The target was a putative bacterial transcriptional regulator, or possibly one domain of it: MSKLKPTNPDFLNGVPELLVLQLLARTPMHGYELVRSIARATDTQLEFGEGCIYPILHRLEREGLLAGETVQAGKRTRIVYRVTAAGLQRLAQSTSAWEAVVASVNRVLQGGGDADTAMA

The starting binder was a nanobody: QVQLQESGGGLVQAGDSLRLSCTTSGSTSSIRAVGWFRQAPGEEREFGASISRFGRTNYADSVKGRFTISRDNAKNTVYLQMNSLKAEDTAVYYCAAYVYREGDFFDLDQYWGQGTQVTVSS

Predicted starting complex, target first:
Amino acid sequence: MSKLKPTNPDFLNGVPELLVLQLLARTPMHGYELVRSIARATDTQLEFGEGCIYPILHRLEREGLLAGETVQAGKRTRIVYRVTAAGLQRLAQSTSAWEAVVASVNRVLQGGGDADTAMA
Amino acid sequence: QVQLQESGGGLVQAGDSLRLSCTTSGSTSSIRAVGWFRQAPGEEREFGASISRFGRTNYADSVKGRFTISRDNAKNTVYLQMNSLKAEDTAVYYCAAYVYREGDFFDLDQYWGQGTQVTVSS
Repeated sequence: MSKLKPTNPDFLNGVPELLVLQLLARTPMHGYELVRSIARATDTQLEFGEGCIYPILHRLEREGLLAGETVQAGKRTRIVYRVTAAGLQRLAQSTSAWEAVVASVNRVLQGGGDADTAMA
Repeated sequence: QVQLQESGGGLVQAGDSLRLSCTTSGSTSSIRAVGWFRQAPGEEREFGASISRFGRTNYADSVKGRFTISRDNAKNTVYLQMNSLKAEDTAVYYCAAYVYREGDFFDLDQYWGQGTQVTVSS
């Protein structure tokens, strides 16, 4: 059984933000639930700790892409985040950019270099 | 920790304006948001308005358009400007601060002031 380690943010730049926006667009949630939801949704192939996710949530909220509402959770008060209209626009743009990257990488992996010149 | 002191309450007539102040002290750099709540006699405490550290404001429908929340970071003070006051605005007004817990990224502690009375006569 392979042991998955916390993912290095440098080599996956932009991926944690995309996942944060997508999951919060489906369901508003607090930060602890979001960290666990990323791991669950990726079958533990991608795990990002609180120290990685908090700066992303902070930045996205500062930029107006997320809105946070305080809620009482037992003896704790937590922030439930939701995606704003501007955040949905960012998610759509980021999703399209990601799909273009995937298609480009797959073209190289599948030997698509010769096919590209035939299409010019 | 964080301490809050409300001021500016009093007795006014319907249609008047009043500005409440909430001055915070202590570990103020960790404040996520400050809000104003109110409690009329025999009722539960209800949300009025809030302002986040990023400047985003929220208002209850009952006060939207009449109340304005603002912040002066240099004075560690949050203001509630209440215009066009009505008798139903009579309540004890409380400020509350939501503060990030040290060593924790997502949990907040909630601190309350002692309240200031606002009475609006007809």

On the target, the site combined a helical face, including Tyr32, Glu50, Tyr54, His58 and Glu61, with strands carrying Thr70, Arg76, Thr77, Arg78 and Ile79. Numbering runs sequentially along each chain, with no antibody scheme. All structures here were modeled, and every binding outcome is a prediction, not a measurement.

## Mutant 1

Arg101Tyr/Leu108Phe was predicted to be strongly deleterious. In CDR3, Arg101 had sat against the like-charged target Arg76, while Leu108 packed on target Thr77 and Ile79 and made a backbone hydrogen bond to Thr77. The mutant could not be placed reliably, so its contacts were unknown, but a bulkier ring may have crowded that backbone pairing.

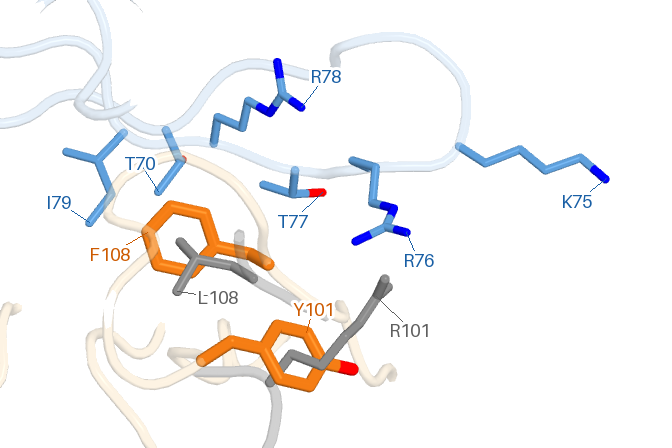
Leu108Phe and Arg101Tyr overlaid on the earlier pose near target Arg76, Thr77 and Ile79, with old side chains gray, new ones orange and target residues blue. Only one of the repeated predictions is pictured each time, with dashes for its possible hydrogen bonds; some don't hold up in repeat predictions, and the text doesn't count them.

## Mutant 2

Phe54Leu/Tyr100Leu came out far behind in the prediction. Phe54 in CDR2 had rested on target His58, Glu61 and Arg62, and Tyr100 in CDR3 on target Tyr54 and Ile79. No dependable pose emerged; leucine may have been too small to replace these broad rings.

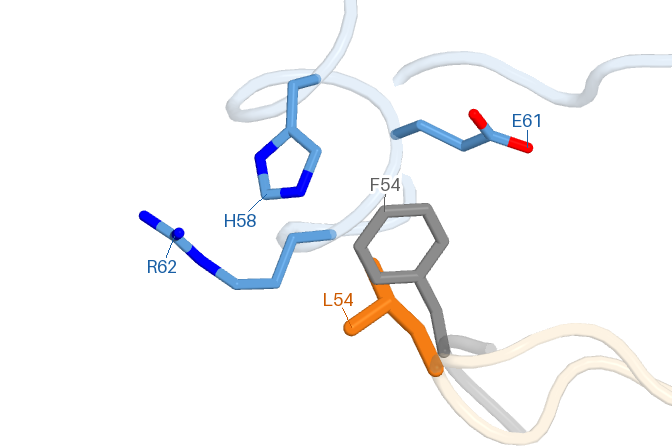
Phe54Leu on the earlier pose, beside target His58, Glu61 and Arg62.

## Mutant 3

With Phe105Thr/Asp107Ala in CDR3, computed binding went down. Phe105 had covered target Glu50, Gly51 and Tyr54, and Asp107 had formed salt bridges with target Arg76 and Arg78. The new pose was uncertain, and losing either the ring or the charge could have been responsible.

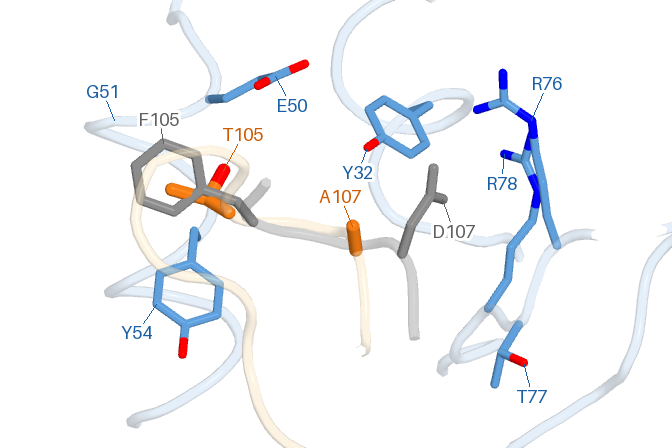
Phe105Thr and Asp107Ala with target Glu50, Tyr54, Arg76 and Arg78.

## Mutant 4

Predicted affinity decreased for Asp104Ile/Phe105Ile. Isoleucine could offer neither the hydrogen bond from Asp104 to target Tyr32 nor the flat face of Phe105. That may explain the drop, though the model settled on no clear arrangement.

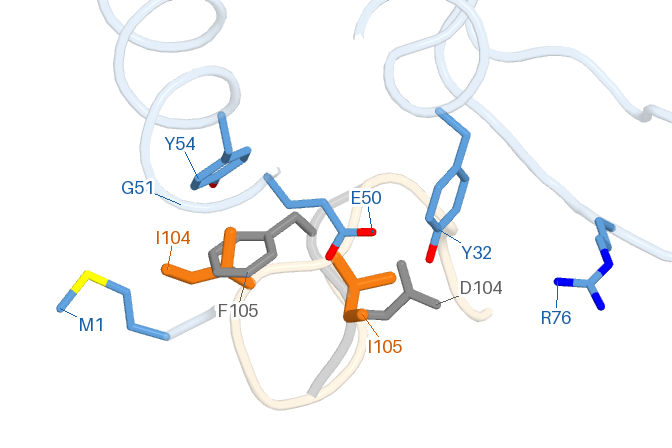
Phe105Ile and Asp104Ile with target Tyr32, Glu50 and Tyr54.

## Mutant 5

Arg53Glu/Tyr98Thr was predicted to be strongly beneficial. In CDR2, Arg53 had only grazed target Tyr54 and His58, whereas Glu53 packed against His58 and hydrogen-bonded to it. In CDR3, Thr98 gave up most of tyrosine's contact with target Thr70 and Thr77, and binder Tyr100 lost touch with target Ile79.

Pairing a carboxylate with histidine seemed the likelier source of the gain, although neither swap was tested alone. Both were carried forward in what became the current lead.

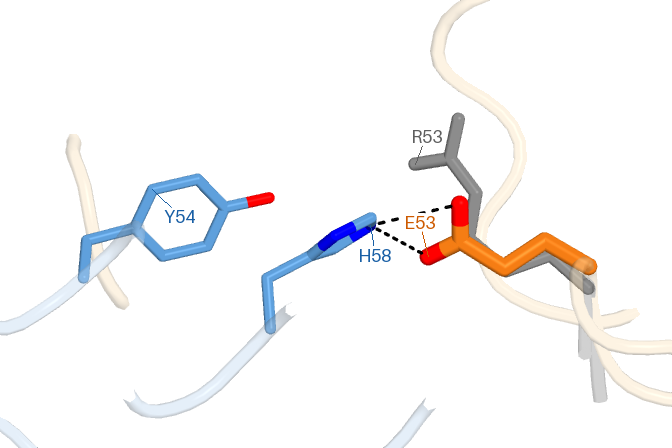
Arg53Glu beside target Tyr54 and His58.

## Mutant 6

Computed binding fell sharply with Tyr100Met/Asp107Tyr. The swaps removed the ring lying against target Tyr54 and the acid paired with target Arg76 and Arg78. Either loss could have mattered, and there was no trustworthy pose to distinguish them.

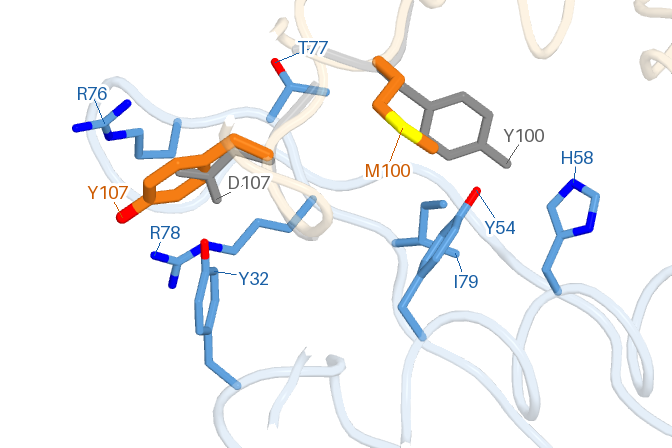
Asp107Tyr and Tyr100Met on the earlier pose, near target Tyr54, Arg76 and Arg78.

## Mutant 7

Asp104Asn/Asp107Gln landed far behind the current lead in the prediction, with its placement unresolved. Amides can still hydrogen-bond, as Asp104 had to target Tyr32, but cannot form salt bridges. This suggested that polarity alone was not enough beside the target's arginines.

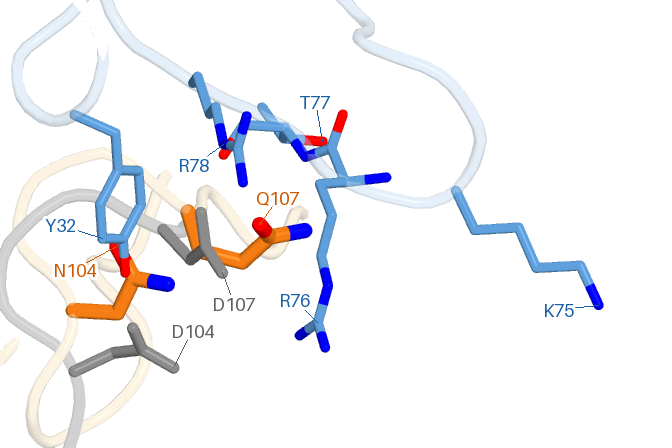
Asp107Gln and Asp104Asn on the earlier pose, near target Tyr32, Arg76 and Arg78.

## Mutant 8

For Glu53His/Arg56Asn in CDR2, predicted affinity decreased steeply. Glu53 had bonded to target His58, and Arg56 to the backbone of target Glu61. The replacements may have lacked the charge or reach for those bonds, but no firm pose was available to check.

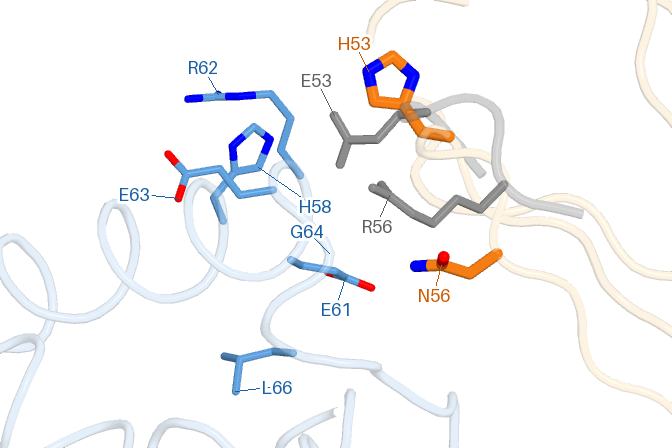
Arg56Asn and Glu53His with target His58, Glu61 and Arg62.

## Mutant 9

Tyr100Arg/Phe105Tyr was predicted to be highly deleterious. Both original rings had leaned on target Tyr54. One gave way to a flexible cation and the other gained a hydroxyl, and the uncertain pose left their separate effects unknown.

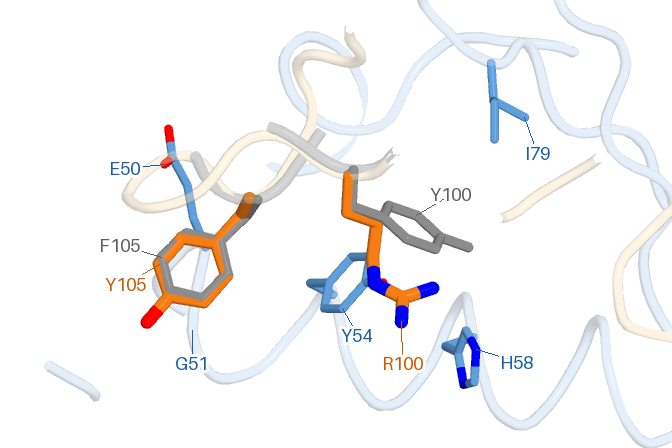
Phe105Tyr and Tyr100Arg around target Glu50, Gly51 and Tyr54.

## Mutant 10

Arg32Tyr/Asp107Glu came out ahead in the prediction. In CDR1, binder Tyr32 traded arginine's salt bridge with target Glu61 for a hydrogen bond and packing, while still touching target Ile79. The longer Glu107 kept both salt bridges to target Arg76 and Arg78.

Elsewhere, binder Tyr100 regained target Ile79, Leu108 reached target Arg78, and Arg101 no longer sat close to the positive charge of target Arg76. Closer packing and less repulsion may both have helped. The current lead took on both swaps.

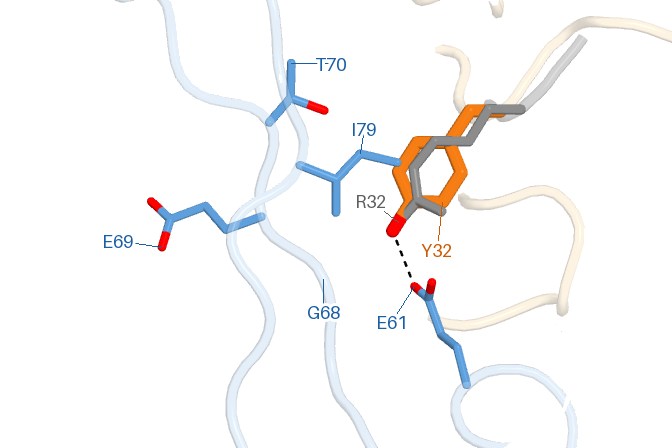
Arg32Tyr among target Glu61, Thr70 and Ile79.

## Mutant 11

Tyr32Lys/Phe105Tyr sent computed binding far down. Lys32 made a salt bridge with target Glu61 and still touched Ile79, but lost the ring's packing on Glu61. Tyr105 retained phenylalanine's contacts, and binder Arg56 gained a hydrogen bond to the target Glu61 backbone. These contacts did not readily explain so large a drop.

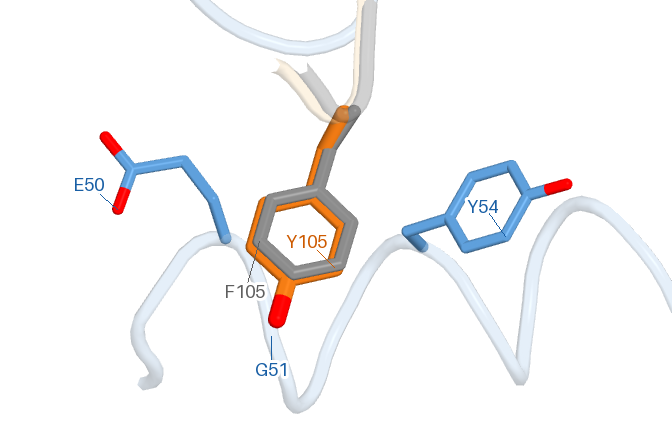
Phe105Tyr against target Glu50, Gly51 and Tyr54.

## Mutant 12

Predicted affinity increased with Ser52Asn/Thr98Tyr/Phe105His/Asp109Glu. In CDR2, Asn52 hydrogen-bonded to target Glu61, where serine had made no lasting contact. The restored Tyr98 packed on target Thr70 and Thr77. His105 stayed against target Tyr54 and exchanged its packing on Glu50 and Gly51 for a backbone hydrogen bond with Glu50. Position 109 made no stable contact before or after.

Binder Tyr100 also gained a hydrogen bond to target Tyr54, and binder Tyr32 reached target Thr70, while packing on target Leu57 and Arg78, and Tyr100's contact with Ile79, was lost. The added hydrogen bonds plausibly outweighed those losses, but no single swap could be credited. All four entered the current lead.

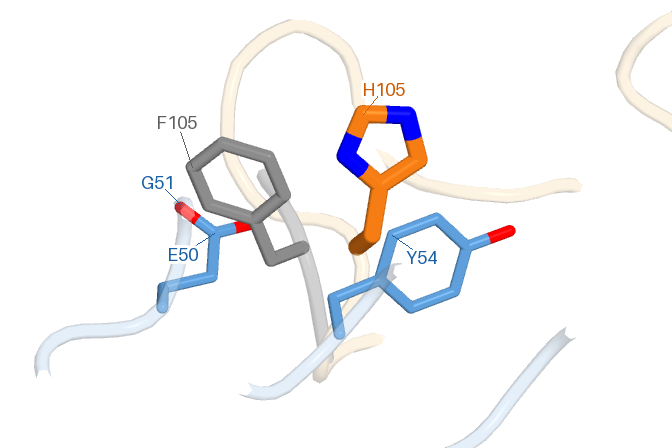
Phe105His beside target Glu50, Gly51 and Tyr54.

## Mutant 13

Phe54Gln/His105Leu was predicted to be markedly deleterious and yielded no reliable complex. It removed the rings resting on the target's His58 to Arg62 stretch and on target Tyr54. As in earlier mutants, side chains without a flat face may have fitted these helical surfaces poorly.

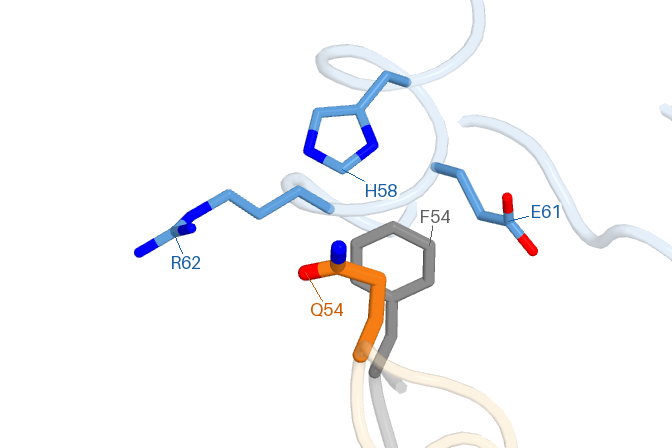
Phe54Gln with target His58, Glu61 and Arg62.

## Mutant 14

Tyr32Pro/Leu108Thr fell far behind in the prediction. Proline could not reproduce tyrosine's hydrogen bond to target Glu61, and threonine offered less hydrophobic surface to target Thr77 and Ile79. With the pose in doubt, both remained possible causes.

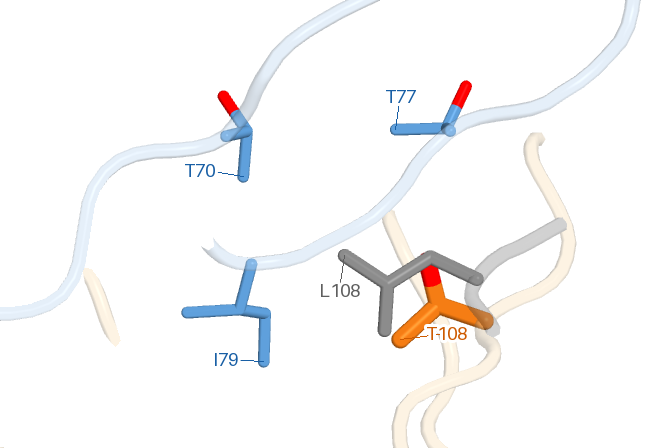
Leu108Thr on the earlier pose, near target Thr70, Thr77 and Ile79.

## Mutant 15

Computed binding dropped heavily for Phe54Leu/Tyr100Phe/Gly103Tyr/Phe106Tyr. Besides removing the CDR2 ring, the swaps deleted the hydroxyl available to bond with target Tyr54 and added bulk where Gly103 had brushed target Glu50. They also put a hydroxyl on Phe106, which had nestled among target Gly31, Tyr32, Val35, Glu50, Ile53 and Tyr54. That largely hydrophobic pocket may not have tolerated it, though no clear pose supported any one explanation.

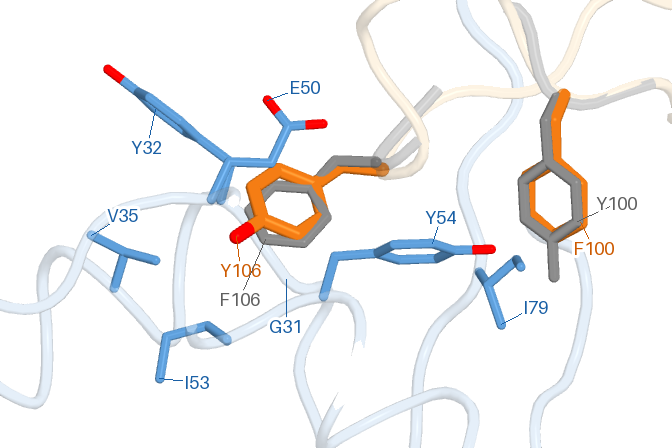
Phe106Tyr and Tyr100Phe with target Tyr32, Val35, Ile53 and Tyr54.

## Mutant 16

With Arg56Tyr/Leu108Glu, predicted affinity decreased greatly. Arg56 had lain against target Ala67, and Leu108 against target Thr77 and Ile79. The mutant's position was uncertain, but a charge probably suited that Ile79 contact poorly.

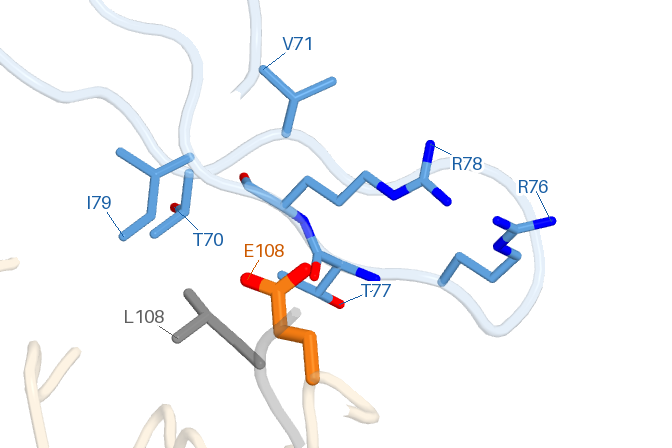
Leu108Glu on the earlier pose, near target Thr77, Arg78 and Ile79.

## What this target wants

The best design was mutant 12, which had a confidently modeled interface and came out far ahead of the start in the prediction: QVQLQESGGGLVQAGDSLRLSCTTSGSTSSIYAVGWFRQAPGEEREFGASINEFGRTNYADSVKGRFTISRDNAKNTVYLQMNSLKAEDTAVYYCAAYVYREGDHFELEQYWGQGTQVTVSS

It carried Arg32Tyr/Ser52Asn/Arg53Glu/Phe105His/Asp107Glu/Asp109Glu, with position 98 back at its original tyrosine.

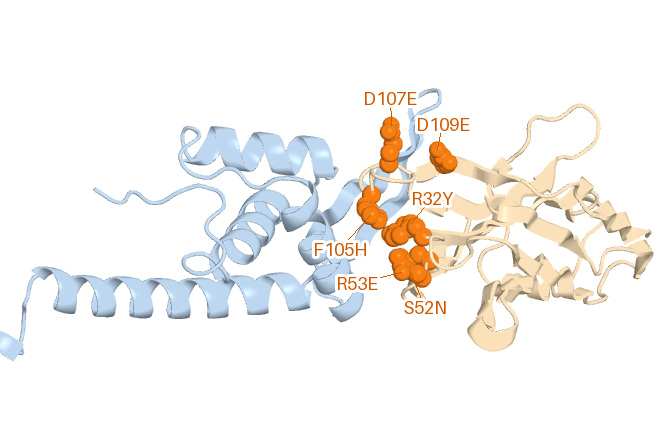
The final complex, with the target pale blue, the binder pale orange and side chains that differ from the start as orange spheres.

Along the helices, the predictions favored rings supported by hydrogen bonds. Binder Phe106 filled the pocket by target Val35 and Ile53, Tyr100 and His105 met target Tyr54, and Phe54 covered target His58, Glu61 and Arg62. Binder Tyr32 and Asn52 bonded to target Glu61, Glu53 to target His58, and Asp104 to target Tyr32.

Along the strands, they favored an acid at binder position 107 for target Arg76 and Arg78, and leucine at 108, packed on target Ile79 with its backbone paired to Thr77. Binder Tyr98 and Gln110 added contacts around target Thr77, although a design without the ring at 98 also did well.

The predictions argued against neutralizing binder position 107, removing the rings at 54, 100 or 105, putting tyrosine at 105, or replacing Leu108 with something bulkier or polar. Since every swap came with at least one other, these preferences rest on patterns across mutants rather than on isolated effects.